Scientist: The target is an HPr domain-containing protein from Coriobacteriales.

Target sequence: MVELTHTIKDTLGFHARSVMLVSNECARWKSDMVVAHGSREASADDPIALMGLEAHKGDTISVKISGPDEQDAADFVAHLLRRL

Starting nanobody binder: EVQLVESGGGLVQPGGSLRLSCAASGFTLGNYLMHWVRQAPGKGLEWIGRINSDDDIRYAPSLKSLVTISRDNSKNTLYLQMNSLRAEDTATYYCVRPSSSYDGDLTTHWGQGTTVTVSS

A model of the two together, with the target as the first chain:
């Protein structure tokens, strides 16, 4: 299992467009990805649940990645997160 | 010219089954991640599941035993099989192609929806 953390820089926060992008890119990997904001967690497969995390600019999220391709997926997600 | 057209909705009795179809045009459906979502009257959107280009399928945990997603690439059509329907399954059902880095299309494409009503 690999865990990443990221503080959101996007002025709109973790909104519908960025949520859909994250969900779509994460589906390329066999690993399971769980995004957390405080006590809220959501699978990256479910873009509706990701919007429910209510993560805004300045908030820190974590992404837990586990599976057969977890390291490669984590490297990709780390790059993706830098855009948020 | 990307189009998604859902069909197969209608009135069904509790305990019944329906298969919904999503006919795709303007793109090869099997190359894209596709979702099914639904919206019950007066409620927000609910994610049902998705299928990716490698035929990896995932479902919302609460619906996993009730639905099956499949795809027929020869017909460029996505399906949602629903079983043991209950009144709470009354909703408009949408197929969705999210934005994709595969072809650089940042637009999320939605169908018009097909309505399922579960009532005795």
């Amino acid at each position: 299992m690999v865990e990443l953390t990221h503080t959101i820089k996007d002025t709109l926060g973790f909104h519908a467009r960025s949520v859909m992008l994250v969900s779509n890119e994460c589906a390329r990997w066999k690993s399971d990805m769980v995004v957390a904001h405080g006590s809220r967690e959501a699978s990256a497969d479910d873009p509706i649940a990701l919007m429910g995390l209510e993560a805004h600019k300045g908030d820190t999220i974590s992404v837990k990645i586990s599976g057969p391709d977890e390291q490669d997926a984590a490297d990709f997600v780390a790059h993706l997160l830098r855009r948020l | 010219e990307v189009q998604l057209v859902e069909s197969g909705g209608g009135l069904v009795q509790p305990g019944g089954s329906l298969r919904l179809s999503c006919a795709a045009s303007g793109f090869t459906l099997g190359n894209y991640l596709m979702h099914w979502v639904r919206q019950a009257p007066g409620k927000g959107l609910e994610w049902i599941g998705r299928i990716n280009s490698d035929d990896d399928i995932r479902y919302a945990p609460s619906l996993k035993s009730l639905v099956t997603i499949s795809r027929d690439n020869s017909k460029n059509t996505l399906y949602l099989q629903m079983n043991s329907l209950r009144a709470e399954d009354t909703a408009t059902y949408y197929c969705v192609r999210p934005s994709s880095s595969y072809d650089g299309d940042l637009t999320t494409h939605w169908g018009q929806g097909t309505t399922v009503t579960v009532s005795s």

All structures and effects on binding discussed here are computed, not measured.

What does glutamine do in place of the binder's Leu33, which rests against the target's helical Asn24 and Ala27?

Colleague: This CDR1 edit ranks far lower, and no reliable complex is predicted. That helix face probably prefers a nonpolar partner.

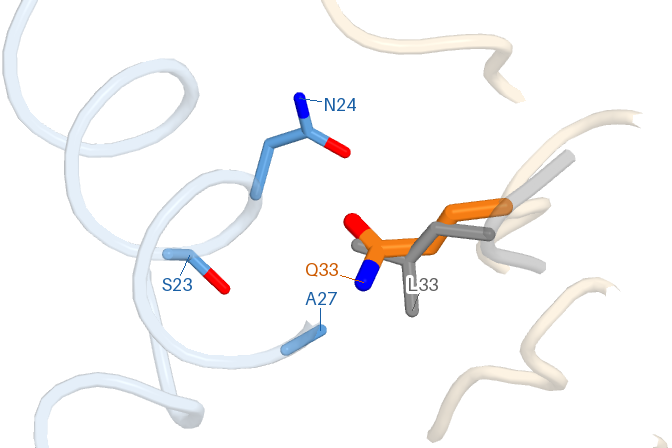
Glutamine in place of Leu33 is shown near target Ser23, Asn24 and Ala27, with the old side chain gray, the new one orange and target residues blue. The close-ups each come from a single predicted structure, whose polar contacts are dashed; a bond that most other predictions lack is treated as absent in the text.

Scientist: In CDR2, Asn52 and Arg58 hydrogen-bond to the target backbone at Ala27 and Lys30, respectively, and Arg58 forms salt bridges with target Asp32 and Asp45. What about serine in place of Asn52 and histidine in place of Arg58?

Colleague: The pair is computed to be very unfavorable, leaving the binder's placement uncertain. Shorter side chains may miss those partners, though the two effects can't be separated.

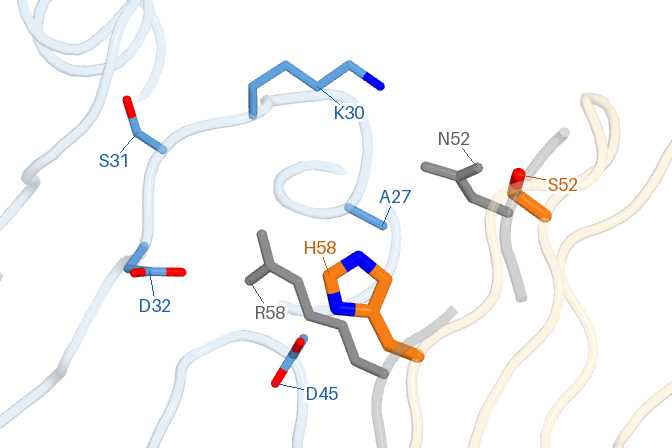
Serine in place of Asn52 and histidine in place of Arg58 appear with target Ala27, Lys30, Asp32 and Asp45.

Scientist: And glycine in place of Ser99 in CDR3, whose backbone hydrogen-bonds to target Asn24?

Colleague: It ranks higher and becomes the reference, the design that edits are made on and compared with. The backbone bond remains, and binder Ser100 gains a hydrogen bond to Asn24, which may explain the improvement.

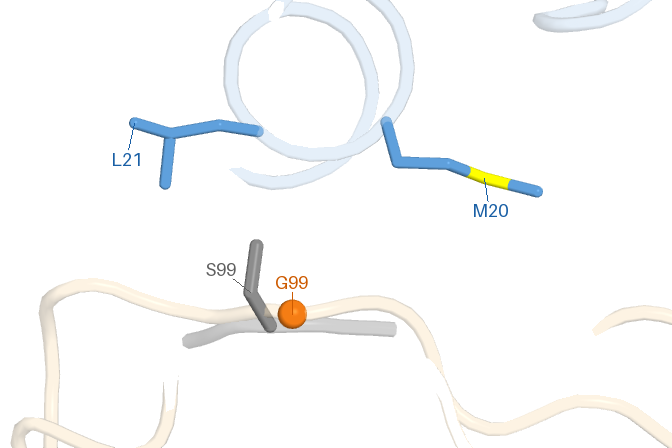
Glycine in place of Ser99 is shown near target Met20 and Leu21.

Scientist: What about lysine in place of Arg58, facing those two target aspartates and the Lys30 backbone?

Colleague: That ranks far lower, with no dependable pose. Charge alone seems insufficient, perhaps because arginine's broad guanidinium group can engage several partners at once.

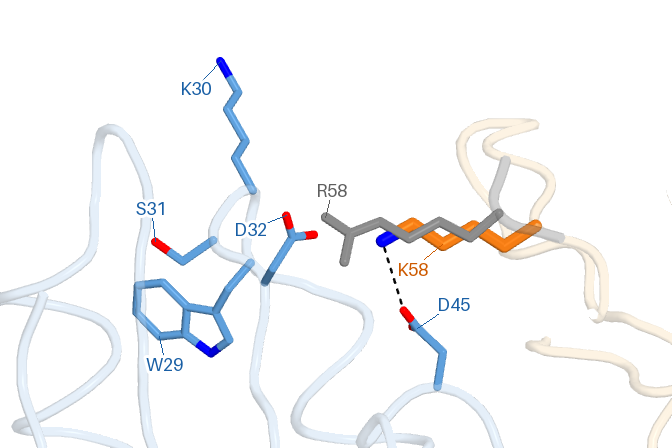
Lysine in place of Arg58 appears with target Lys30, Asp32 and Asp45.

Scientist: Arg50 in CDR2 also forms a salt bridge with Asp45, in a target loop. How does asparagine fare in its place?

Colleague: It is computed to be strongly unfavorable, and the binder finds no clear position. A short, neutral amide presumably cannot replace that ion pair.

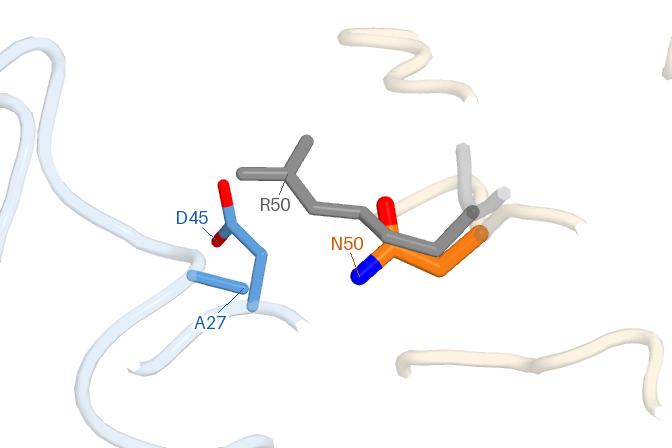
Asparagine in place of Arg50 is shown with target Ala27 and Asp45.

Scientist: And asparagine in place of His35, the CDR1 residue lying against target Pro47?

Colleague: The design ranks far lower and yields no trustworthy complex. Histidine's ring may give the proline a packing surface that asparagine lacks.

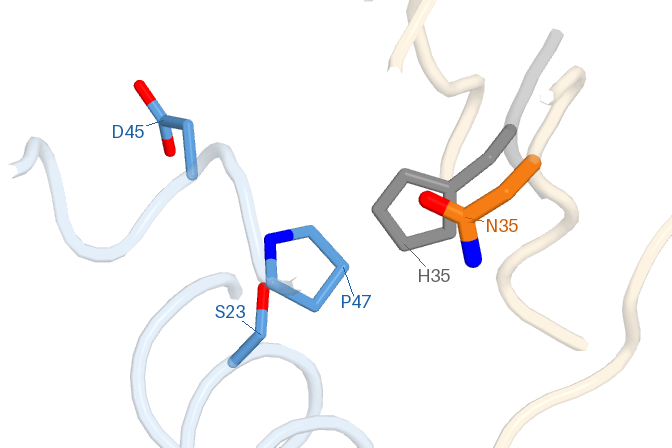
Asparagine in place of His35 appears near target Ser23, Asp45 and Pro47.

Scientist: In CDR3, Pro98 packs against target Met20 and Asn24, and Ser101 hydrogen-bonds to target Glu25. What happens with glycine in place of Pro98 and glutamate in place of Ser101?

Colleague: Together they are computed to be favorable, and both enter the reference. Gly98 only grazes Met20, as Glu101 does target Arg28. Binder Arg50 and Thr108 gain packing on target Ala27 and Met20, respectively, while Leu33's packing and both CDR3 hydrogen bonds to Asn24 disappear. The loop may settle differently, but the contacts don't clearly explain the gain.

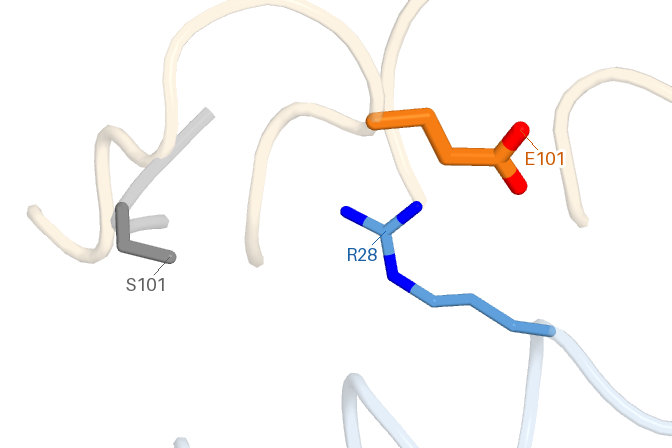
Glutamate in place of Ser101 is shown near target Arg28, with the old binder laid onto the new pose.

Scientist: What about serine in place of Arg50, which now touches both Ala27 and Asp45 on the target?

Colleague: It ranks lower. Serine makes no lasting contact, and binder Arg58 loses its bridge to target Asp32 and shifts its hydrogen bond from the target backbone at Lys30 to Trp29. Gains elsewhere, including a bridge from Glu101 to target Arg28, apparently don't compensate.

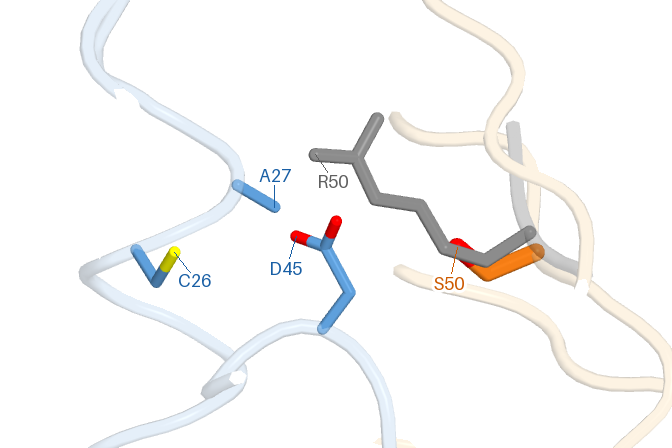
Serine in place of Arg50 appears with target Cys26, Ala27 and Asp45.

Scientist: Binder Leu33 rests on target Ala27, while Gly99 skims target Met20 and Asn24. How about isoleucine in place of Leu33 and leucine in place of Gly99?

Colleague: This trial ranks far lower, without a reliable pose. Isoleucine's branching near the backbone might fit poorly, but either edit could be responsible.

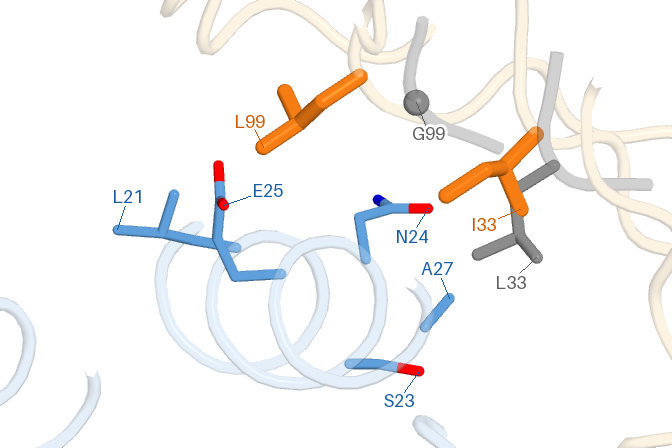
Isoleucine in place of Leu33 and leucine in place of Gly99 are shown near target Leu21, Asn24 and Ala27.

Scientist: Asp56 in CDR2 brushes target Trp29 and Lys30, and Ser100 brushes target Asn24 and Arg28. What about tyrosine in place of Asp56 and isoleucine in place of Ser100?

Colleague: The combination is computed to be very unfavorable. Tyrosine packs against Lys30, isoleucine has no stable partner, and binder Leu106 moves from target Leu21 to Arg17. Those changes don't explain so large a drop.

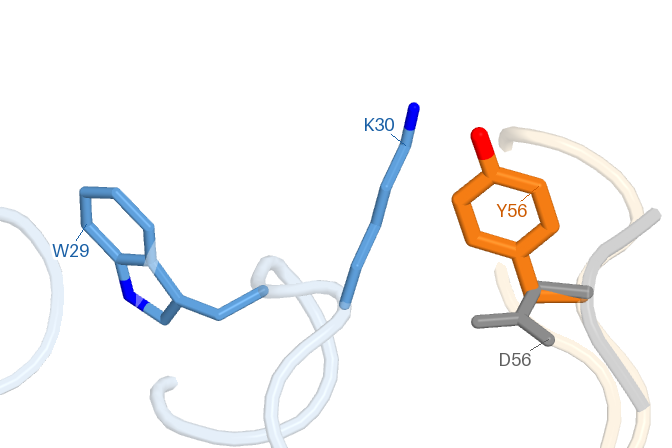
Tyrosine in place of Asp56 appears beside target Trp29 and Lys30.

Scientist: And isoleucine in place of Gly99, with valine in place of Thr108? The glycine skims target Met20 and Asn24, and the threonine, also in CDR3, lies against Met20.

Colleague: The pair ranks higher and is carried forward. Ile99 packs against target Met20, Leu21 and Asn24, with a backbone hydrogen bond to Asn24, while Val108 keeps the Met20 contact. Binder Glu101 gains packing on Leu21 and a salt bridge with target Arg83. Covering this hydrophobic helix patch probably helps, as may the bridge, though neither edit is isolated.

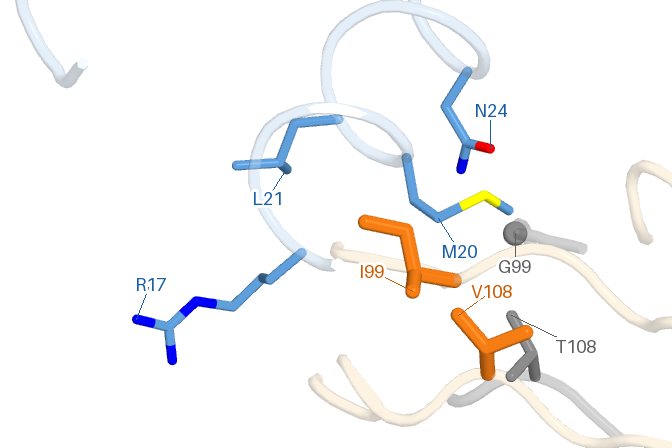
Isoleucine in place of Gly99 and valine in place of Thr108 are shown with target Arg17, Met20, Leu21 and Asn24.

Scientist: What about serine in place of that Glu101, plus asparagine in place of Asp56, which just reaches target Lys30?

Colleague: The result ranks lower. Neither new residue holds a target contact, and losing the Arg83 bridge and Leu21 packing is the likelier cause.

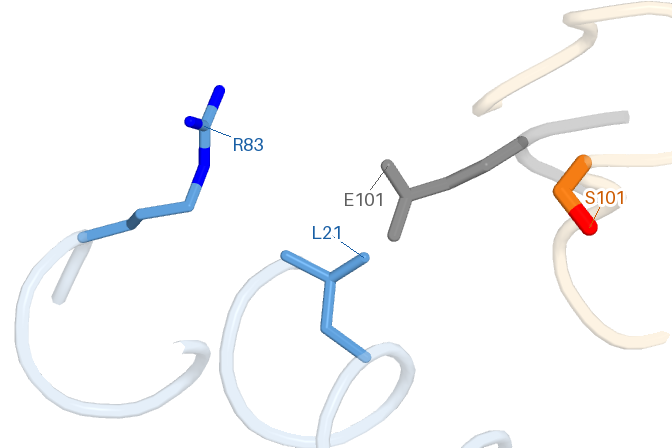
Serine in place of Glu101 appears near target Leu21 and Arg83.

Scientist: And histidine in place of Asn52, which bonds to the target's Ala27 backbone, with serine in place of Asp56, at the edge of target Lys30?

Colleague: They are computed to be strongly unfavorable. His52 packs against target Ala27 and Arg28 without the hydrogen bond, and Ser56 has no steady partner. Packing may be a poor substitute for that bond, although the serine could contribute.

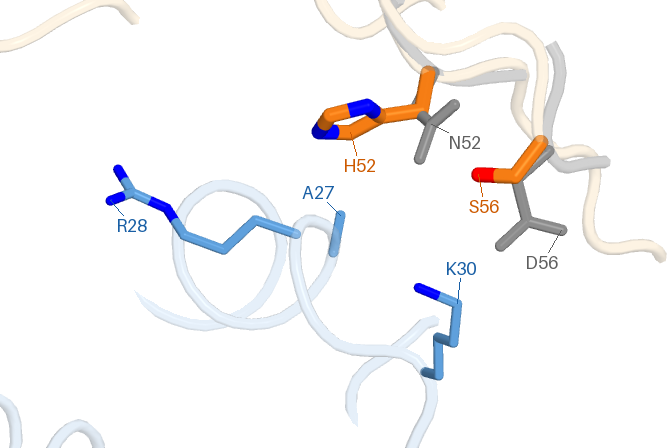
Histidine in place of Asn52 and serine in place of Asp56 are shown with target Ala27, Arg28 and Lys30.

Scientist: Binder Gly98 hardly contacts target Met20 and Asn24. What does histidine do in its place?

Colleague: It is computed to be favorable and joins the reference. His98 packs against target Met20, Ser23 and Asn24, and hydrogen-bonds to Ser23 and the Met20 backbone. Framework Val37 also meets target Ile48. The ring likely fills space while satisfying polar groups on the helix.

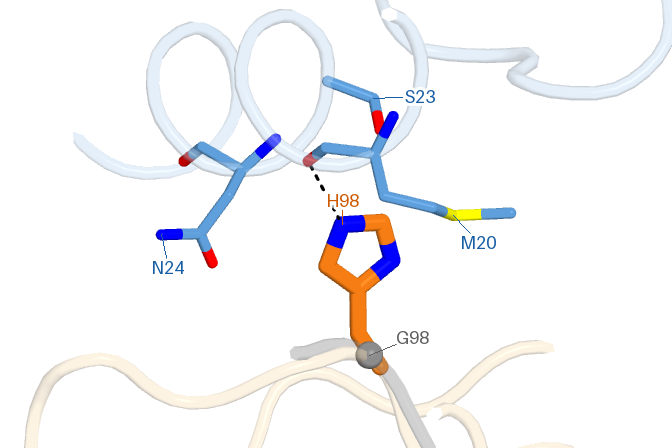
Histidine in place of Gly98 appears with target Met20, Ser23 and Asn24.

Scientist: How about methionine in place of Arg50, which packs against target Ala27 and pairs with Asp45?

Colleague: It ranks far lower, with no convincing complex. Methionine offers length without charge, so, alongside the asparagine and serine trials, it suggests the salt bridge matters.

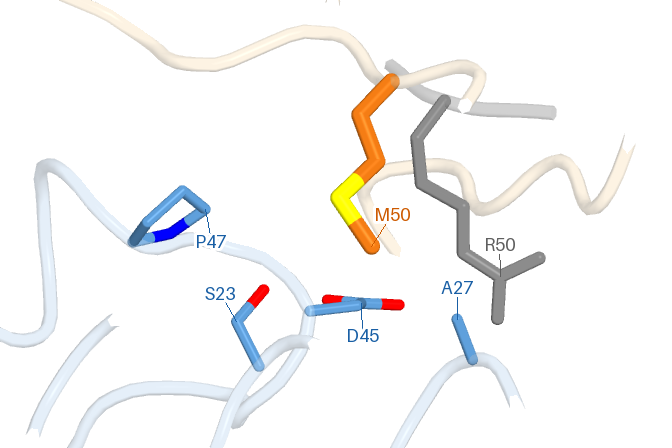
Methionine in place of Arg50 is shown near target Ala27, Asp45 and Pro47.

Scientist: What about serine in place of Glu101, the partner of target Arg83, as a single edit?

Colleague: Against this reference it is computed to be very unfavorable, and the pose is uncertain. That supports a role for the salt bridge.

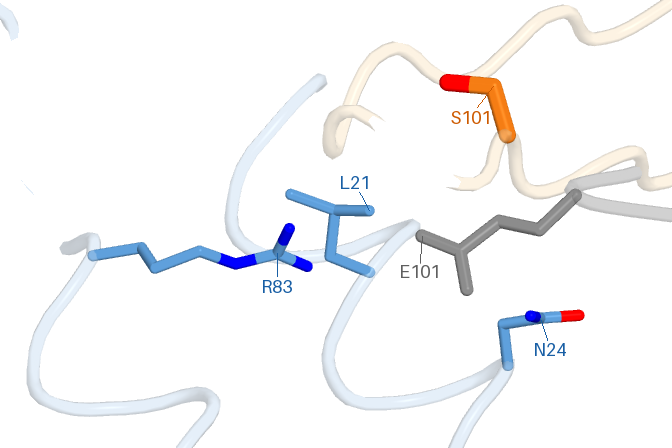
Serine in place of Glu101 appears near target Leu21 and Arg83, with the variant laid onto the earlier design's pose.

Scientist: And phenylalanine in place of Leu33, on target Ala27, with arginine in place of Glu101, opposite Arg83?

Colleague: That design ranks far lower and cannot be placed reliably. Arginine may repel Arg83 and phenylalanine may crowd the helix, but their shares are unknown.

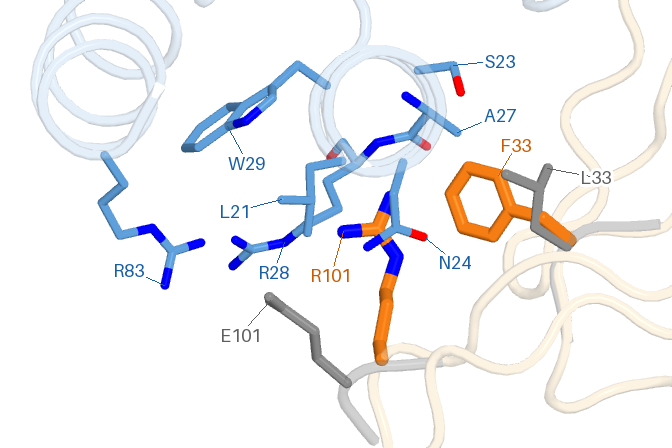
Phenylalanine in place of Leu33 and arginine in place of Glu101 are shown near target Ala27 and Arg83, with the variant laid onto the earlier design's pose.

Scientist: Binder Asn52 bonds to the target's Ala27 backbone, and Ile99 covers target Met20 and Leu21. What about phenylalanine in place of Asn52 and glutamine in place of Ile99?

Colleague: The pair is computed to be strongly unfavorable, with no dependable complex. Phenylalanine's side chain cannot make that bond, and glutamine is less suited to a hydrophobic patch, so either could hurt.

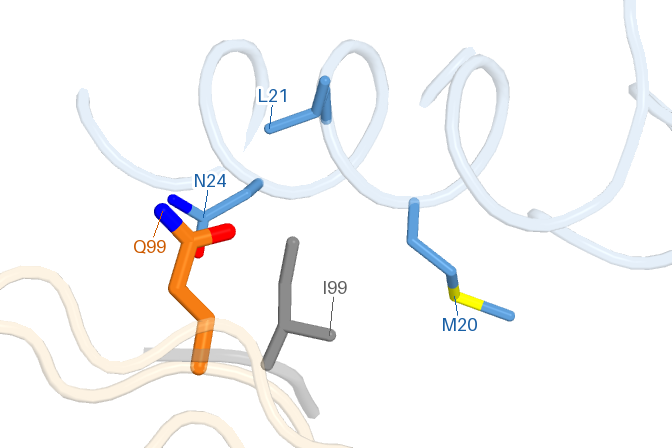
Glutamine in place of Ile99 appears near target Met20, Leu21 and Asn24, with the variant laid onto the earlier design's pose.

Scientist: And valine in place of His98, which bonds to target Met20 and Ser23 and also touches Asn24?

Colleague: It ranks far lower. Valine keeps only the Met20 packing, binder Ile99 loses its packing on target Met20 and Leu21, and Val37 leaves target Ile48. Histidine's shape and hydrogen bonds may help seat the whole loop.

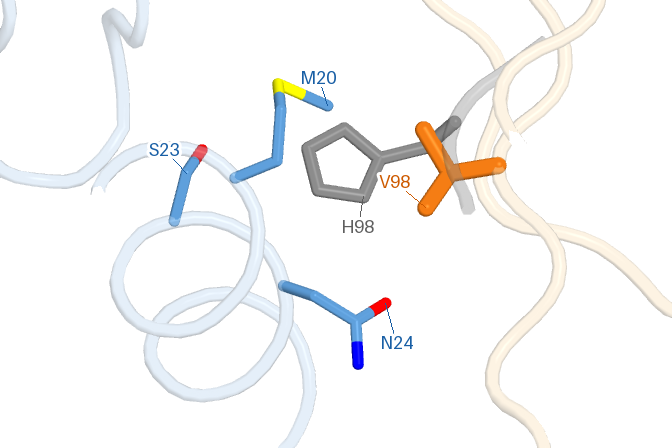
Valine in place of His98 is shown with target Met20, Ser23 and Asn24.

Scientist: Which design ranks highest overall?

Colleague: The one with histidine in place of Pro98, isoleucine in place of Ser99, glutamate in place of Ser101 and valine in place of Thr108. It ranks far higher than the start, and its interface is predicted with confidence.

Its sequence: EVQLVESGGGLVQPGGSLRLSCAASGFTLGNYLMHWVRQAPGKGLEWIGRINSDDDIRYAPSLKSLVTISRDNSKNTLYLQMNSLRAEDTATYYCVRHISEYDGDLTVHWGQGTTVTVSS

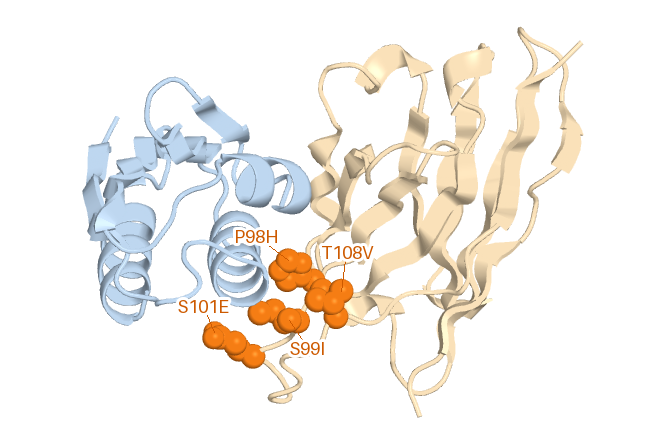
The whole final complex is shown with the target pale blue, the binder pale orange and side chains that differ from the start as orange spheres.

Scientist: So what does this target want from a binder?

Colleague: The predictions favor hydrophobic cover for the target's Met20 and Leu21, here from binder Ile99 and Val108, beside a hydrogen-bonding ring at His98. They favor matched charges, with binder Arg50 and Arg58 facing target Asp45 and Asp32, and binder Glu101 facing target Arg83. At target Ala27, they favor Leu33 for packing and Asn52 for a small hydrogen-bonding amide. Binder His35 and framework Trp47 supply rings against target Pro47, while framework Val37 and Leu45 meet target Ile48, though those framework positions are untested.

They disfavor neutral replacements for the binder's Arg50 or Glu101, lysine at 58, glutamine at 33, asparagine at 35 and valine at 98.